Designing a minibinder against a Streptomyces STAS domain

The binder covers a surface of helices, strands and loops on a STAS domain-containing protein from an unclassified Streptomyces. All structures and binding changes here come from computation, not from the lab.

Target: MLHVTARTGDHVTARLSEDVDLCSTPGLRAVGDRIIDEGCRHHTLDAHDTHRMDDTGITLLITWYSRLEQHGGTLRVIEVQAPSALCSCGSAWTQS

Starting binder, a helical chain of 70 residues: SRSEFFFYILATLAVVLSAANEGGSGSDFVLRALERLIEFVKENPERVSDDLIDALEDLYDRFERRFRSN

Structure prediction before any mutation:
């Protein structure tokens, strides 16, 4: 479930569920789409708790970005739980 | 592993989206990173849906238009 942790003006911070996949995306989409519909244009999604991801989950995130960008908004995903890739400042993952 | 595959994609997108949000000085990085991600995903077509590939290509086109117009 997408849990809103902070909301200030046009900015929202929300925590992604432990699973962001085919089974969980309908619930995530319902909350996220509602927040976008309410006009909040700047979303920060915290992936600290997320342990499972699939192509449906990735596609949802891209879809949210596209909606937000279309209205001049932004999407950030933070705290992705990759073992050492985040500490490598962005380019290390392309080596494999 | 399957988990590592999608977390690699997620981690790359997180960086790409952050760089794109900060303005145009990183535009070559954003486009190249996303291009390489799309190539990587297409090399593993059995692990992803066409919807994901389409979404990534649409994202690339959005960034390219945005950066070109600036």

Below, target residues carry a letter and number (M53), while binder residues go by position. Each trial is compared with the parent sequence, the best design so far.

Trial 1. In the first helix, position 7 lies against T50 to M53 and V80, position 10 against M53, I58 and V80, and position 17 against Y65. What follows from F to Y at 7, L to A at 10 and L to Q at 17?

Prediction: Binding is greatly diminished, and the pose shifts. Tyrosine hydrogen-bonds to the target backbone, but alanine only grazes M53 and I58, probably leaving a hydrophobic patch unfilled.

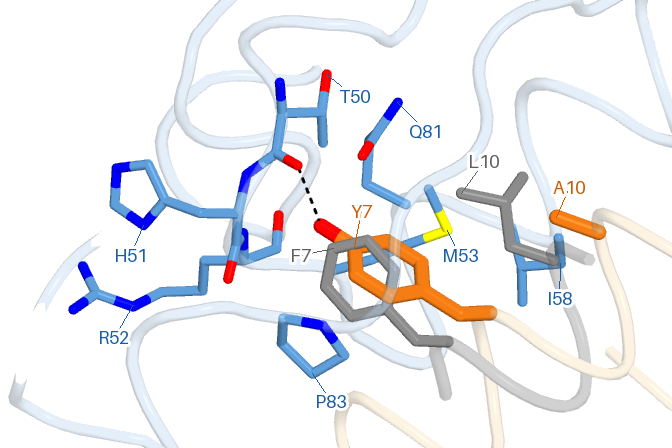
F to Y at 7 and L to A at 10 near T50, M53 and I58, with old side chains gray, new ones orange and target residues blue. In every panel, a dashed line is a polar contact in that particular model; only those that persist from model to model count as bonds in the text.

Trial 2. Position 13 touches I62, 29 has no steady contact, and 52, in the third helix, touches D55 and I58. What about L to T at 13, F to M at 29 and L to Q at 52?

Prediction: The complex is strongly destabilized, with no reliable placement of the binder. Polar groups may suit the two isoleucines poorly.

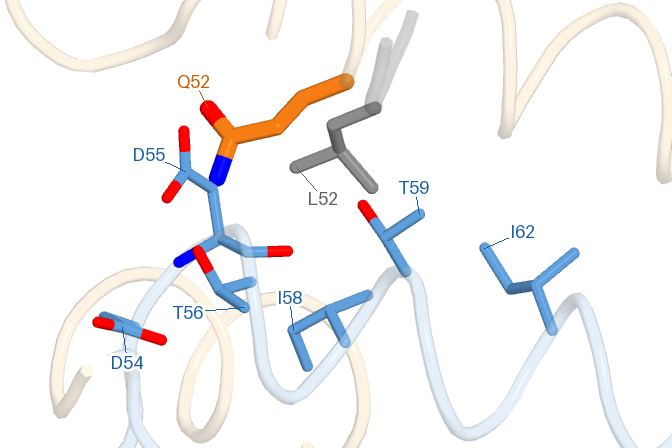
L to Q at 52, overlaid on the parent pose near D55 and I58.

Trial 3. Position 36 is off the interface, and 51 brushes T59. How do R to H at 36, D to Q at 51 and L to H at 52 fare?

Prediction: Binding falls sharply. Histidine still reaches D55 and I58, but positions 10 and 13 lose I58 and I62, suggesting a looser hydrophobic fit.

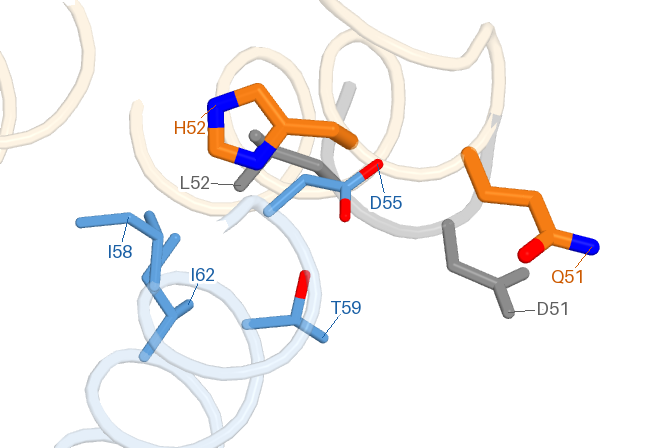
L to H at 52 and D to Q at 51 near D55, I58 and T59.

Trial 4. Position 4 makes no steady contact, while 49, in a loop, hydrogen-bonds to D55. Consider E to G at 4, F to L at 7 and S to N at 49: what happens?

Prediction: The mutations stabilize the complex and give a new parent sequence. Leucine meets H51, M53 and A82, asparagine keeps the D55 bonds, and position 6 gains I58. Smaller side chains may let the first helix settle, though no mutation is isolated.

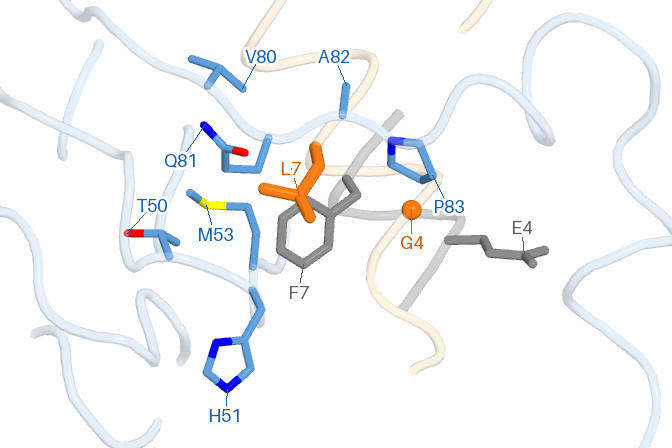
F to L at 7 and E to G at 4 near H51, M53 and A82.

Trial 5. Position 10 now touches M53, V77 and V80, and 66 forms a salt bridge with E69. What comes of L to M at 7, L to Y at 10 and R to K at 66?

Prediction: Binding is essentially unchanged, so the parent sequence stays. Tyrosine adds I58 and L61, perhaps offset by methionine's faint contacts and the lost salt bridge.

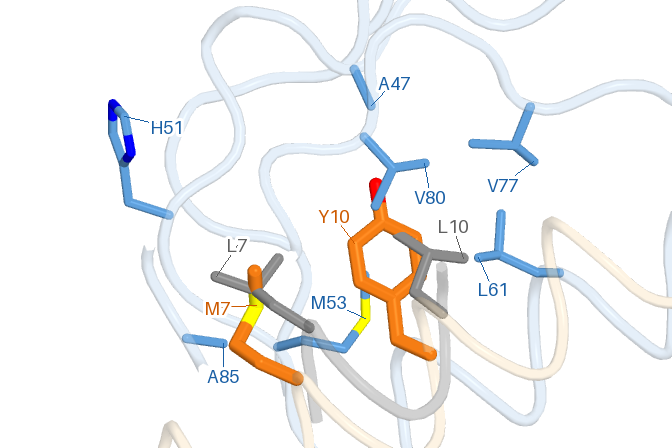
L to Y at 10 and L to M at 7 near M53, L61 and V80.

Trial 6. Position 3 skims H51 to M53, and 62 pairs with E69. What if S to N at 3 and R to L at 62 accompany L to Y at 10?

Prediction: This boosts binding, and all three carry forward. Asparagine hydrogen-bonds to the H51 and M53 backbone, tyrosine again reaches I58 and L61, and leucine rests along S66, E69 and Q70. Since tyrosine brought no net gain in trial 5, its companions probably matter.

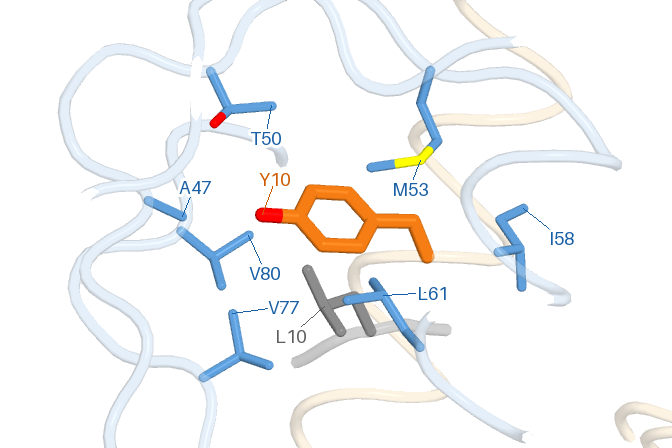
L to Y at 10 among M53, I58, L61, V77 and V80.

Trial 7. Position 6 covers M53, D54, D55 and I58, 36 now touches W93, and 63 touches Y65. How about F to L at 6, R to E at 36 and F to L at 63?

Prediction: The complex is destabilized. These positions lose M53, W93 and Y65 respectively, and position 3 loses its backbone bonds. The ring at 6 may help seat the helix.

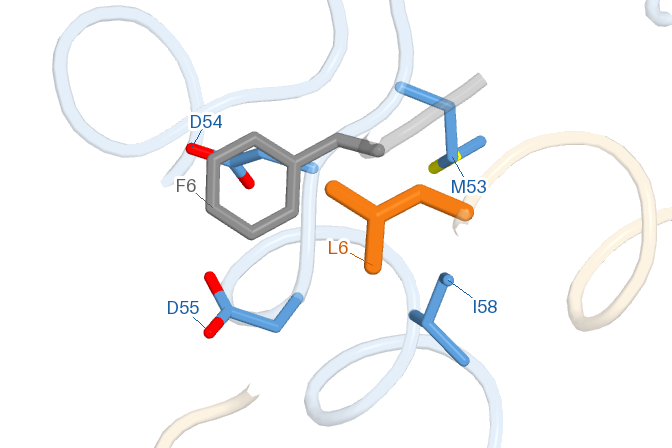
F to L at 6 beside M53, D54, D55 and I58.

Trial 8. With 17 against Y65 and 51 near T59, what do F to V at 6, L to Y at 17 and D to T at 51 do?

Prediction: They diminish binding severely. Tyrosine gains backbone bonds to L61 and I62, but valine misses D55 and position 3 again comes loose, consistent with a need for the ring at 6.

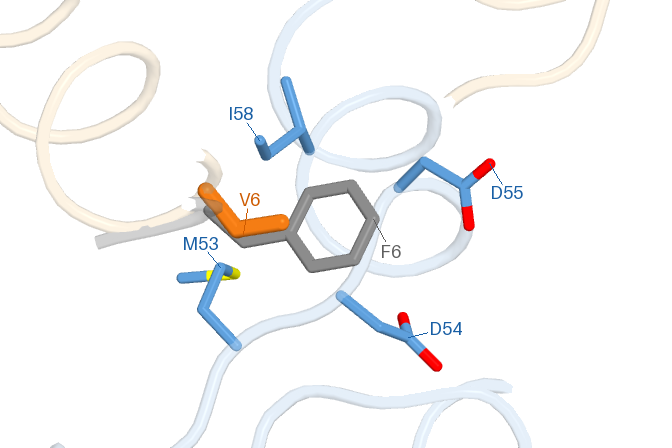
F to V at 6 beside M53, D54, D55 and I58.

Trial 9. Position 9, like 6, touches I58. What results from F to E at 6, I to P at 9 and L to I at 62?

Prediction: Destabilization is severe, and no dependable pose emerges. Glutamate might repel D54 and D55, while proline tends to break helices.

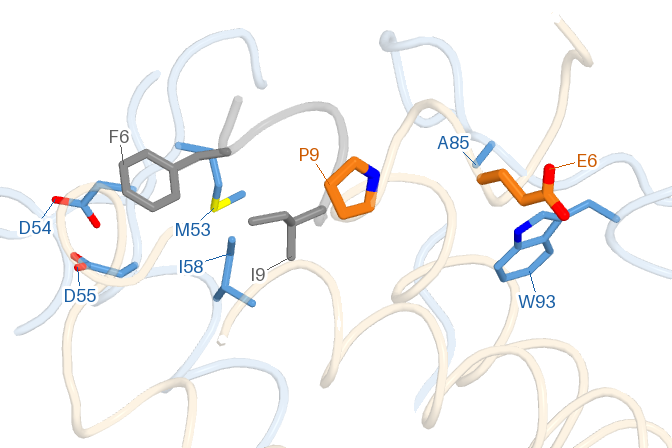
F to E at 6 and I to P at 9, overlaid on the parent pose near D54, D55 and I58.

Trial 10. Position 3 bonds to the target backbone, while 13 and 55 meet I62. What about N to L at 3, L to S at 13 and A to V at 55?

Prediction: Binding drops steeply. Valine adds T59, but serine hardly reaches I62 and leucine, whose side chain cannot hydrogen-bond, loses contact. Either loss could be responsible.

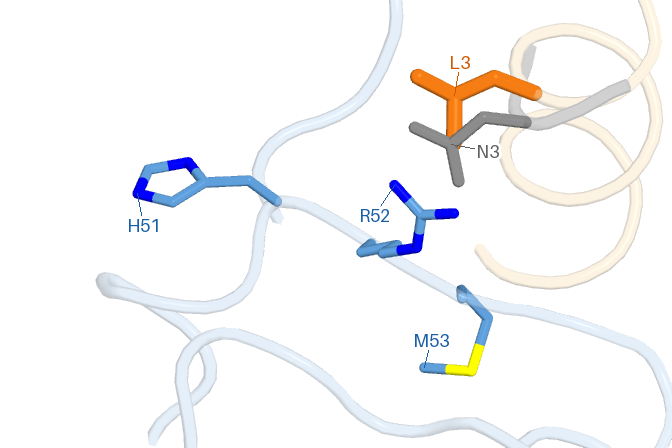
N to L at 3 near H51, R52 and M53.

Trial 11. Position 14 grazes V77 and V80, 29 grazes L86, and 62 spans S66, E69 and Q70. How do A to K at 14, F to L at 29 and L to K at 62 fare?

Prediction: Binding is diminished. Lysine at 14 forms a salt bridge with E79, but 62 keeps only S66 and 10 loses V80. The new charge pair apparently cannot repay the lost packing.

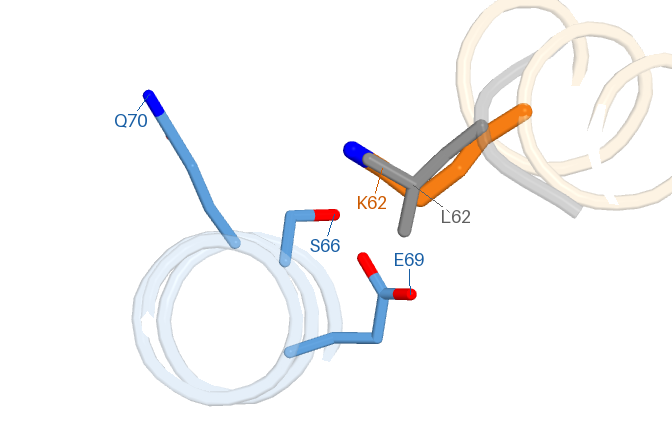
L to K at 62 beside S66, E69 and Q70.

Trial 12. Position 7 now touches A82, 12 touches L86, and 16 brushes it. What follows from L to F at 7, T to A at 12 and V to M at 16?

Prediction: The mutations destabilize the complex. Positions 12 and 16 leave L86. Phenylalanine reaches H51 to M53 and P83, possibly crowding position 3, which loses its M53 bond.

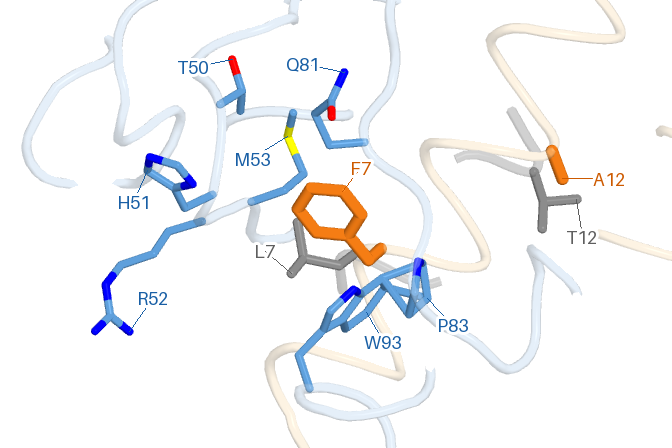
L to F at 7 and T to A at 12 near H51, M53 and P83.

Trial 13. Position 20 skims Y65, and 21 hydrogen-bonds to Y65 and the L75 backbone. What of N to S at 3, A to Q at 20 and N to H at 21?

Prediction: A large loss of binding follows. Glutamine bonds to Y65, but serine loses contact and histidine merely leans on T74 and R76. Both asparagines' hydrogen bonds vanish, likely loosening both ends of the helix.

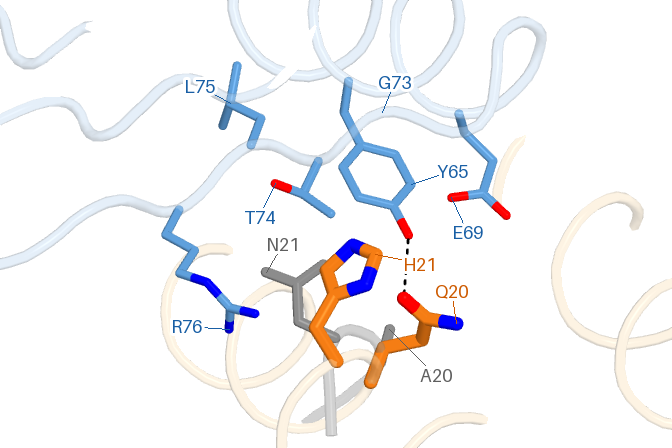
N to H at 21 and A to Q at 20 near Y65, T74, L75 and R76.

Trial 14. Position 14 lies near V77 and V80, 49 holds D55, and 63 touches Y65. What do A to V at 14, N to K at 49 and F to L at 63 bring?

Prediction: They boost binding and enter the parent sequence. Valine fits against both target valines, and lysine keeps the backbone bond to D55 while adding a hydrogen bond to T56. Together these may outweigh leucine's slighter contact with Y65.

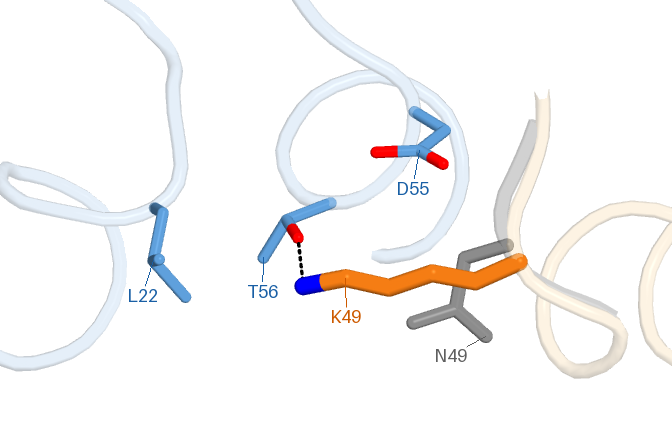
N to K at 49 beside L22, D55 and T56.

Trial 15. Position 3 bonds to H51 and M53, 59 touches I62 and Y65, and 63 grazes Y65. What about N to Q at 3, L to M at 59 and L to G at 63?

Prediction: Binding is diminished. Methionine preserves its contacts, but the longer glutamine misses the H51 bond, and glycine loses Y65 and may weaken the helix.

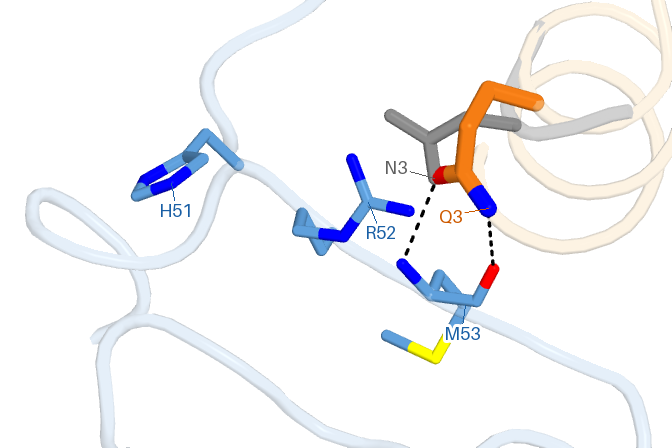
N to Q at 3 near H51, R52 and M53.

Trial 16. Position 36 has no steady contact, 48 brushes D55, and 52 meets D55 and I58. How do R to Q at 36, V to E at 48 and L to Y at 52 fare?

Prediction: The complex is destabilized. Tyrosine misses I58, glutamate makes no steady contact, and 49 loses its backbone bond to D55. Leucine probably fits this spot better.

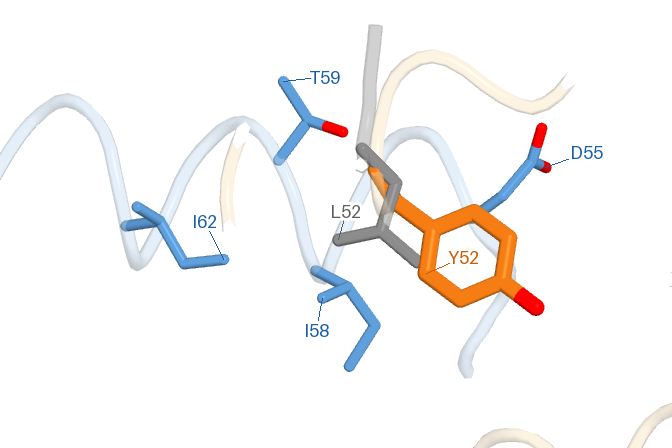
L to Y at 52 near D55, I58, T59 and I62.

The best design comes from trial 14 and is predicted to bind far better than the start, with a confidently modelled interface: SRNGFFLYIYATLVVVLSAANEGGSGSDFVLRALERLIEFVKENPERVKDDLIDALEDLYDLLERRFRSN

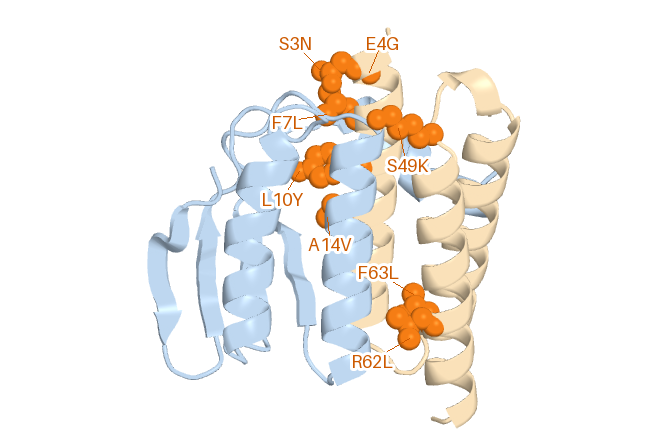
The final complex, with the target pale blue, the binder pale orange and side chains that differ from the start as orange spheres.

The predictions favor a hydrophobic center held by hydrogen bonds at its edges, though mutations came in groups and individual roles are inferred. The center takes phenylalanine at 6 and a large side chain at 10 over M53 and I58, valine at 14 against V77 and V80, and aliphatic residues at 9, 13, 17, 52 and 59 along I58, I62 and Y65. At the edges, they favor asparagine at 3 and 21 for the target backbone, lysine at 49 by D55 and T56, leucine at 7 and 62, and arginine at 66 for E69. They disfavor smaller or charged residues at 6, polar ones at 13 and 52, proline in the first helix, and new polar contacts gained at the expense of packing.